The target is a Streptomyces Rv2525c-like glycoside hydrolase-like domain-containing protein.

Target sequence: MGYRAVRSGLSERGRCALWARRCARDYVRKAGSPIYLNMESYDITDKACNDATLTYVRSFTKTLRNATYRGGLYGFSSSSAAAVGTATNKTDLPGNLWYALWDKKNTTTSDWPWKPTQYTGHSRGHQYMVNSKETRGGFTITVDRNAWDAPVAIIG

Starting minibinder sequence: GKFSLVLNLNANPKMAEVMIKMLEQMMKSIDQAKKDGASEEEIEEIIMMYFEQMQQTAEQFEEENQ

The predicted pose of the binder on its target:
Amino acid sequence: MGYRAVRSGLSERGRCALWARRCARDYVRKAGSPIYLNMESYDITDKACNDATLTYVRSFTKTLRNATYRGGLYGFSSSSAAAVGTATNKTDLPGNLWYALWDKKNTTTSDWPWKPTQYTGHSRGHQYMVNSKETRGGFTITVDRNAWDAPVAIIG
Amino acid sequence: GKFSLVLNLNANPKMAEVMIKMLEQMMKSIDQAKKDGASEEEIEEIIMMYFEQMQQTAEQFEEENQ
């Protein structure tokens, strides 16, 4: 079974799953925390894929906003981030955009690929390098590097 | 731990219809939980349960199309 911190209104299965995640591995994100959808890259000129991506992103964002969370997108500047950055219909677009553009520039402003007025309210993350090796205290690890000007999770 | 990446999805239009319906069901479950007095923690757990189910469905979809 799990620990005794169960709540009424959940199924027995759901209750056990929630306990296991909470006790073993996961943290609880407070309302207002960002939660990011991770979209795989695709050919942005494929209209069906591009439309499907935007539909996912809008539905994801709307659902999280209904639950008082802030939806975000992690995506490539050549595909899903561009779909969001160039969309004329702004309805239910993510509140934060974490764009992958591997240009080795630690900035969210001077190389922003879209209109400079977008995501200016501390809503940008830029993954500017991936698969970087760093040695810390005798350990070598592989990390991604980000310039970050967006909210982080509120943990509690 | 500052970021939470959920759902590793591709842009397949056939999968999109299935996933959007699952998001609609999640919305209904969240709305019902709020009416039942669920805490923020309980609502977050419902969201993560649905995301896990969606991820599993996406993986099964990809296996069937290989």

All structures and binding effects described here are computed predictions, not measurements.

Q: True or false: K2R with A16D changes the starting binder's predicted binding very little.

A: False; predicted binding deteriorates sharply. Binder Lys2, in the opening loop, makes a backbone hydrogen bond with target Ala153, while Ala16, in the first helix, grazes target Ala52 and Tyr56. Aspartate may suit that uncharged patch poorly, but the variant has no reliable pose to inspect. The starting binder remains the working design.

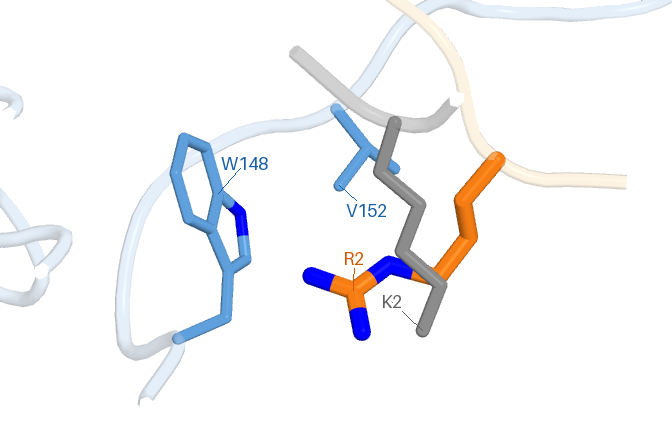
K2R near target Trp148 and Val152, with the old side chain gray, the new one orange and target residues blue. These views use one predicted model apiece and draw its polar contacts as dashes; a bond that most other predictions lack is treated as absent in the text.

Q: What is the impact of M19Q with M49R on binding strength?

A: Predicted strength decreases greatly. Binder Met19, in the first helix, rests against target Tyr56, whereas Met49, in the second, has no lasting contact. The variant cannot be placed confidently, though polar glutamine may be a poor partner for the aromatic ring.

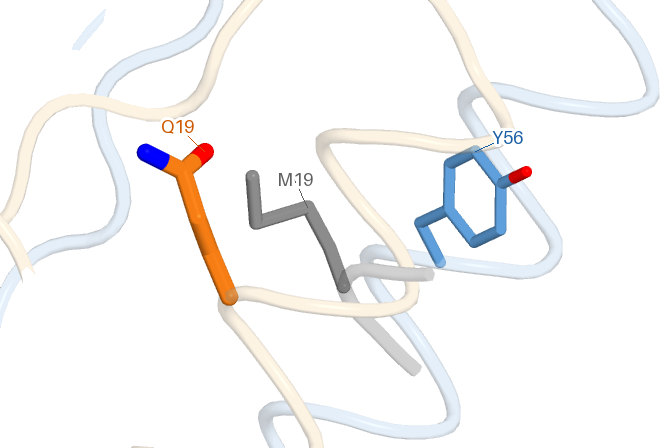
M19Q beside target Tyr56.

Q: Does the variant with M19V and M48Q outperform the working design?

A: No, it is predicted to underperform badly. Shorter, branched valine may not reach target Tyr56, and binder Met48 only brushes target Arg29 and Ile35 to begin with. No dependable pose emerges, and neither substitution can be blamed alone.

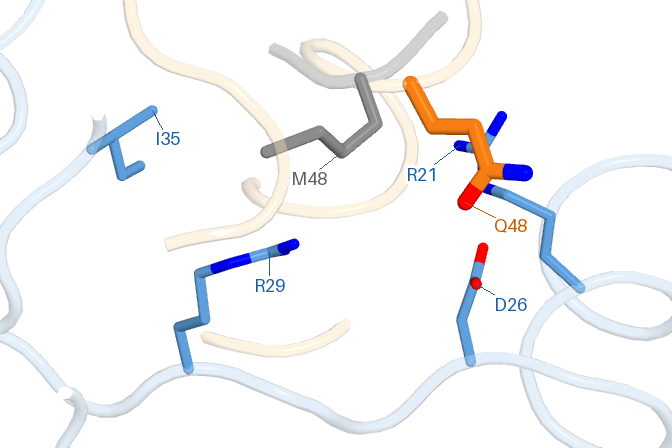
M48Q overlaid on the earlier pose, near target Arg21, Asp26, Arg29 and Ile35.

Q: Suppose someone swaps in A11P. Is that an upgrade for binding?

A: Yes, a predicted upgrade, and it becomes the working design. In the loop after the binder's strand, Ala11 touches target Tyr42 and Cys49; proline touches Met39 and Tyr42. Binder Met54 also gains contact with target Tyr56. Proline's ring restricts the backbone and may hold this loop in a favorable shape.

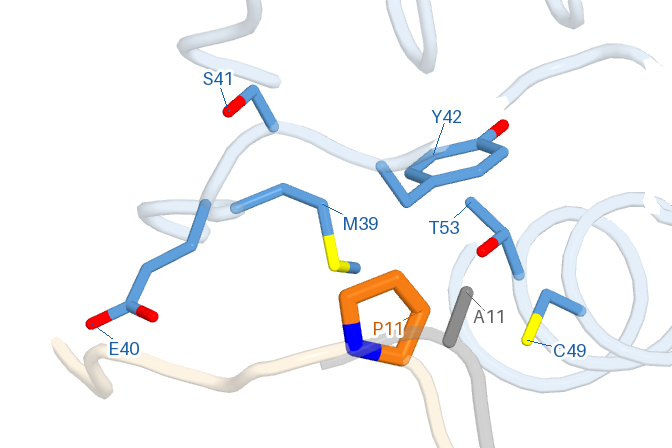
A11P near target Met39, Tyr42 and Cys49.

Q: Is K34R with M54L expected to enhance or reduce affinity?

A: It is expected to reduce it greatly. Binder Lys34, late in the first helix, hydrogen-bonds to the backbone of target Asn66, and Met54 lies against target Tyr56. Both substitutions preserve chemical character, so shape may matter, but there is no trustworthy pose to confirm it.

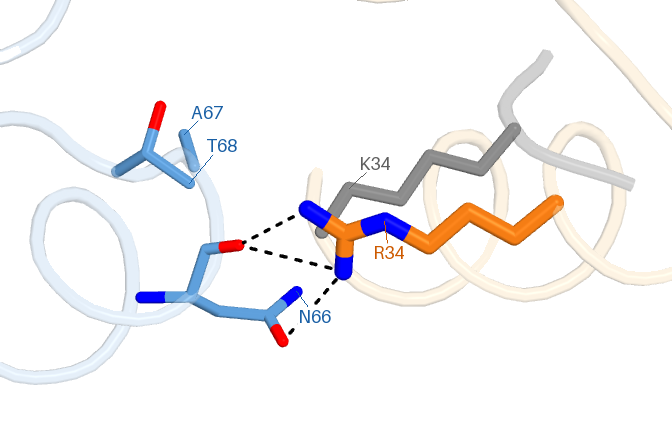
K34R near target Asn66, Ala67 and Thr68.

Q: True or false: S4A with E41D changes binding very little.

A: False; modelled binding deteriorates. Binder Ser4 shares a backbone hydrogen bond with target Tyr36, which alanine merely grazes. Binder Glu41 touches target Val28, a contact the shorter aspartate loses. The pose shifts, and binder Leu5 and Val6 lose packing too.

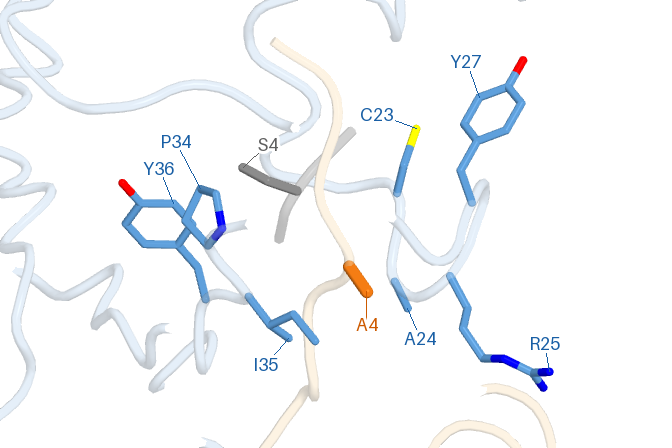
S4A near target Cys23, Pro34 and Tyr36.

Q: How does E44R with F51W affect binding strength?

A: Computed strength falls steeply. In the binder's second helix, Glu44 forms salt bridges with target Arg25 and Arg29, and Phe51 nestles against target Phe60 and Leu64. No reliable pose results; charge repulsion, crowding by the larger tryptophan, or both could be responsible.

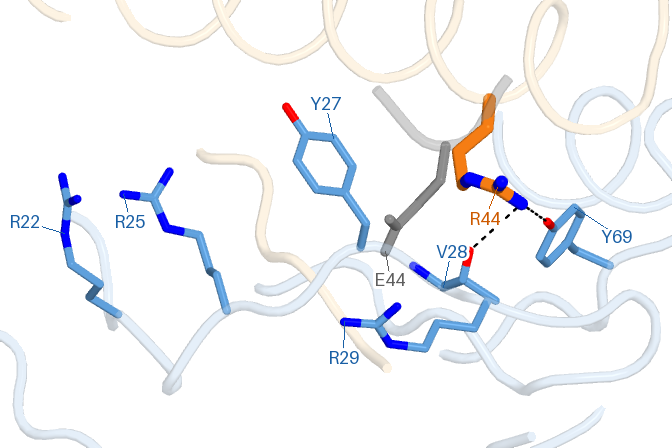
E44R near target Arg25, Arg29 and Tyr69.

Q: Does the variant with P11A and Q55Y outperform the working design?

A: No, it is predicted to fall far short. Restoring binder Ala11 trades target Met39 for Cys49, while Tyr55 reaches target Arg21 from a previously marginal position. The pose shifts, and binder Leu5, Val6 and Asn8 lose contacts. Removing the proline probably contributes, given its earlier benefit.

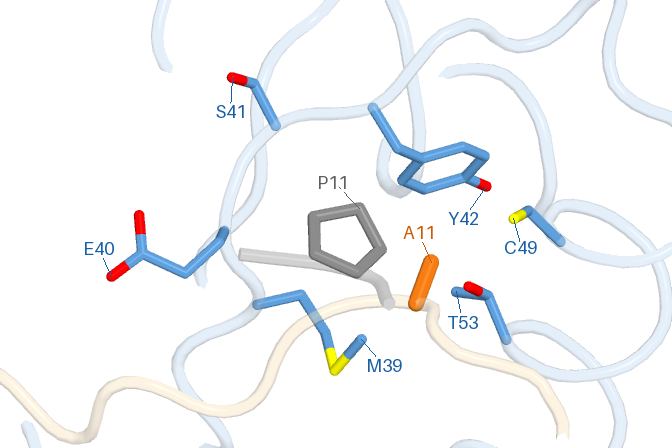
P11A near target Met39, Tyr42 and Cys49.

Q: Suppose K2L and L9A are swapped in. Is that an upgrade?

A: Yes, a computed upgrade, and both join the working design. Binder position 2 hardly touches the target either way. On the strand, Ala9 keeps leucine's backbone bonds to target Asn38 and Glu40 and its contact with Tyr56, while adding Leu37 and Met39. Binder Leu5 and Leu7 now pair with the backbone of target Tyr36 in place of Ser4. The smaller side chain may let the strand settle closer, though its effect is not isolated.

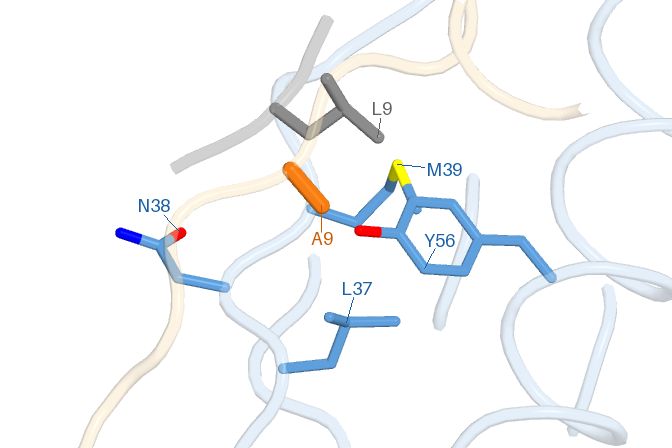
L9A near target Leu37, Met39 and Tyr56.

Q: Is P11V with F51N expected to enhance or reduce affinity?

A: A large reduction is expected. Binder Pro11 sits against target Met39, Glu40 and Tyr42, and Phe51 against target Ile35 and Phe60. Valine may loosen the loop, and asparagine may leave a hydrophobic patch uncovered, but the variant's placement is too uncertain to tell.

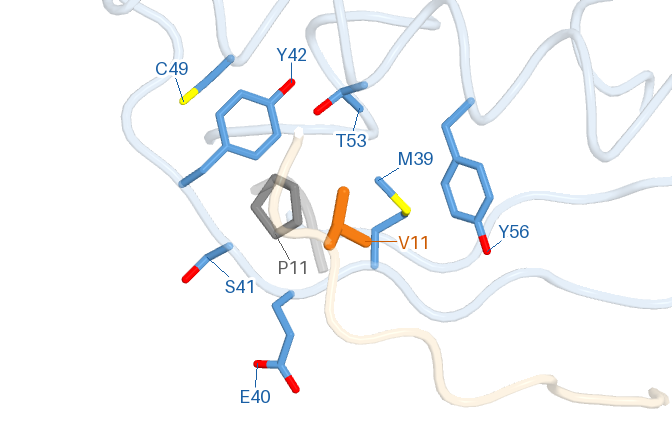
P11V near target Met39, Glu40 and Tyr42.

Q: True or false: A9H changes binding very little.

A: False; predicted binding deteriorates. Histidine keeps the backbone bonds and adds a hydrogen bond to target Tyr56, yet loses alanine's packing against target Leu37 and Met39 as the pose shifts. Together with the leucine comparison, this suggests the site prefers a small side chain.

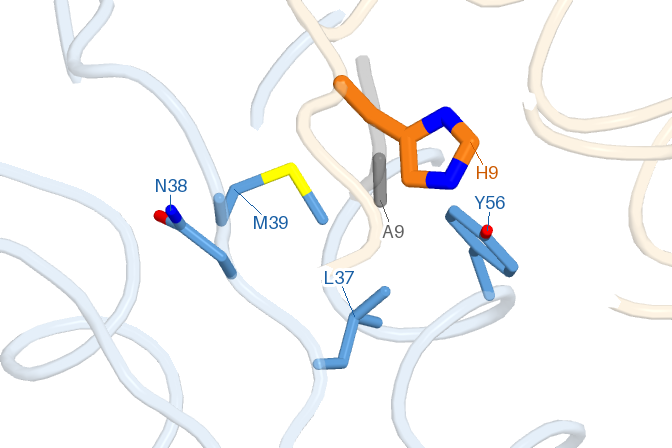
A9H near target Leu37, Met39 and Tyr56.

Q: What is the impact of P11Y on binding strength?

A: Modelled strength decreases greatly. Tyrosine touches target Cys49 instead of Met39, Glu40 and Tyr42. The binder moves, and its Leu5 and Leu7 lose their backbone bonds to target Tyr36, suggesting that proline helps position the whole strand.

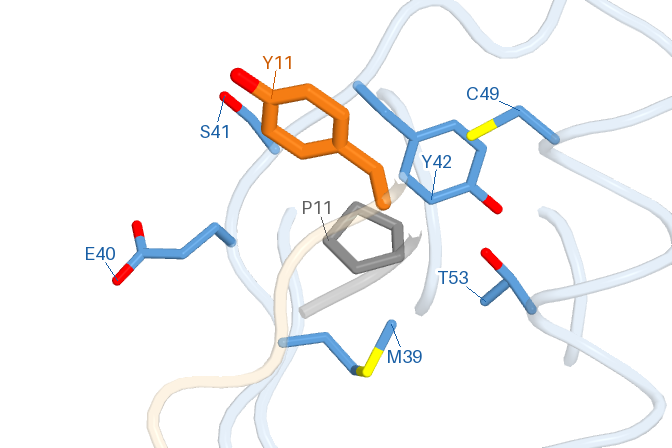
P11Y near target Met39, Tyr42 and Cys49.

Q: Does the variant with F3P and E40R outperform the working design?

A: Yes, it is predicted to outperform, and both substitutions are carried forward. Binder Phe3 has no stable contact by this stage, whereas Pro3 meets target Tyr36 and Trp98. In the second helix, Arg40 lies against target Lys30, which glutamate only skims, and binder Glu44 gains a hydrogen bond to target Tyr69. Added packing at either site could explain the gain.

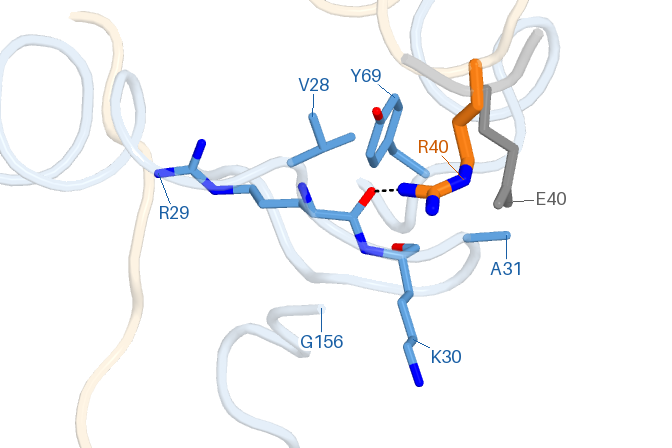
E40R near target Lys30, Ala31 and Tyr69.

Q: Suppose S4F and N10T are swapped in. Is that an upgrade?

A: No, a predicted downgrade. Flanking the binder's strand, Ser4 hydrogen-bonds to the backbone of target Pro34, and Asn10 to target Glu40. Both bonds disappear, and the shifted pose breaks binder Glu44's salt bridge with target Arg29. New packing of Phe4 against target Val6 and Tyr36 apparently cannot compensate.

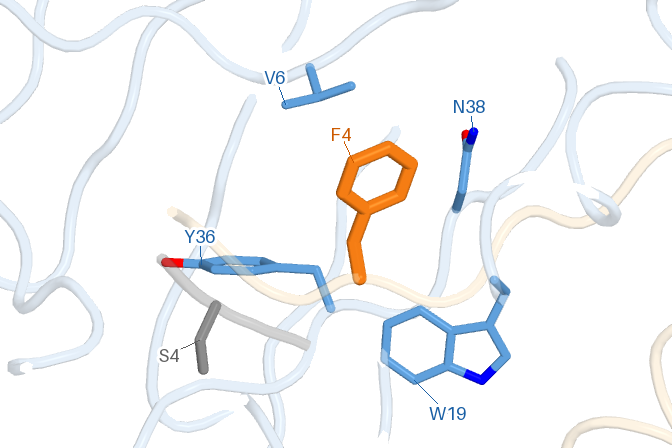
S4F near target Val6 and Tyr36, with the old binder overlaid on the new pose.

Q: Is M48L with A58F expected to enhance or reduce affinity?

A: It is expected to do neither, so the working design stands. In the binder's second helix, Leu48 keeps methionine's contact with target Arg21 and adds Ala24, Arg25 and Val28. Phe58 reaches target Glu40, where alanine has no steady partner. However, the pose shifts and binder Leu7 leaves target Leu37 and Phe60, so gains and losses may cancel.

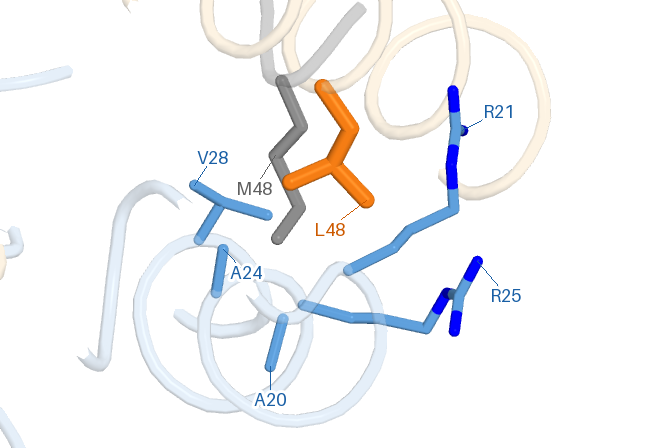
M48L near target Arg21, Ala24, Arg25 and Val28.

Q: True or false: M19W with M27Q changes binding very little.

A: False; computed binding deteriorates. Binder Trp19 still contacts target Tyr56. Further along the first helix, Gln27 hydrogen-bonds to target Asn66 but gives up methionine's packing against target Lys62 and Thr63, and binder Asp31 loses its own bond to Asn66. Lost packing or tryptophan's bulk could be the cause.

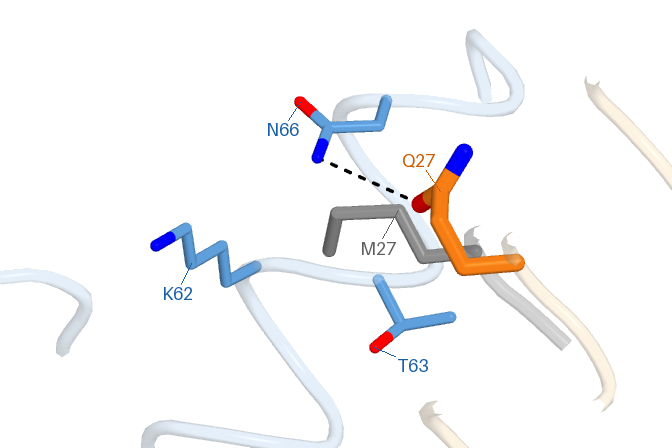
M27Q near target Lys62, Thr63 and Asn66.

Q: How does L23M with E44Q affect binding strength?

A: Predicted strength is essentially unaffected, and neither is kept. Binder Met23 retains leucine's contacts with target Phe60 and Thr63 but not Tyr56 and Ser59. Gln44 loses the salt bridge but hydrogen-bonds to the backbone of target Ala24, Tyr27 and Arg29, which may make up for the missing charge.

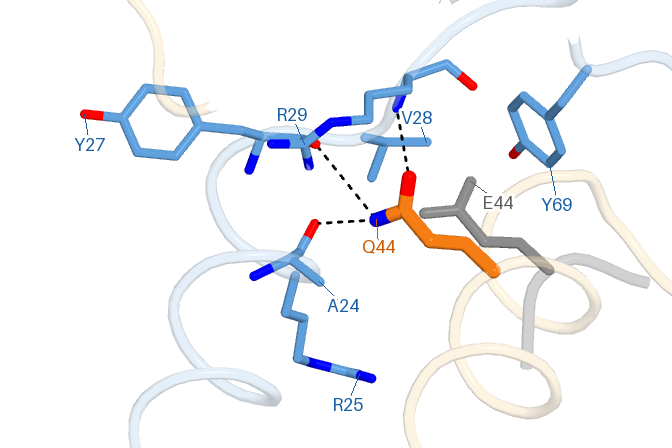
E44Q near target Ala24, Tyr27 and Arg29.

Q: Which design is best overall?

A: The one carrying K2L, F3P, L9A, A11P and E40R, which has a confidently modelled interface and is predicted to bind far better than the start.

Final sequence: GLPSLVLNANPNPKMAEVMIKMLEQMMKSIDQAKKDGASREEIEEIIMMYFEQMQQTAEQFEEENQ

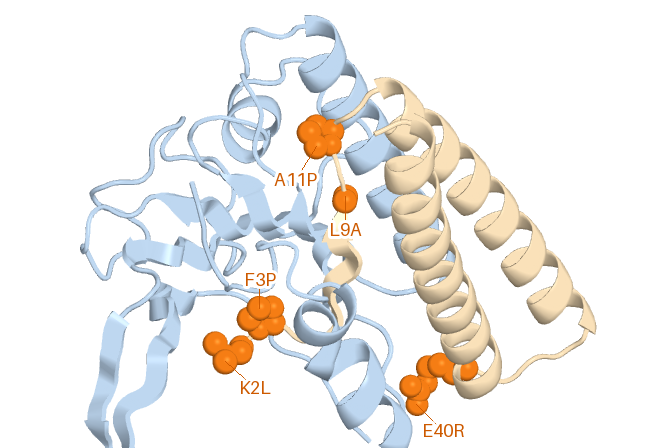
The final complex, with the target pale blue, the binder pale orange and substituted side chains as orange spheres.

Q: What does this target want from a binder?

A: The predictions favor a binder strand whose positions 5, 7 and 9 pair with the backbone of target Tyr36, Asn38 and Glu40, with a small alanine at 9 and proline at 11. Hydrogen-bonding Ser4 and Asn10 appear worth keeping, and Pro3 and Arg40 help when introduced together.

On the helices, they favor hydrophobic binder residues at 19, 20, 23, 27, 51 and 54, covering the target surface around Tyr56, Phe60 and Thr63. Binder position 44 suits glutamate, or perhaps glutamine, beside target Arg29.

They disfavor histidine at binder position 9 and replacing Pro11. With less certainty, since these substitutions come in pairs, they also disfavor replacing Met19, aspartate at 16, arginine at 44, and polar side chains at 27 or 51. New contacts tend not to improve predicted binding when they come at the strand's expense.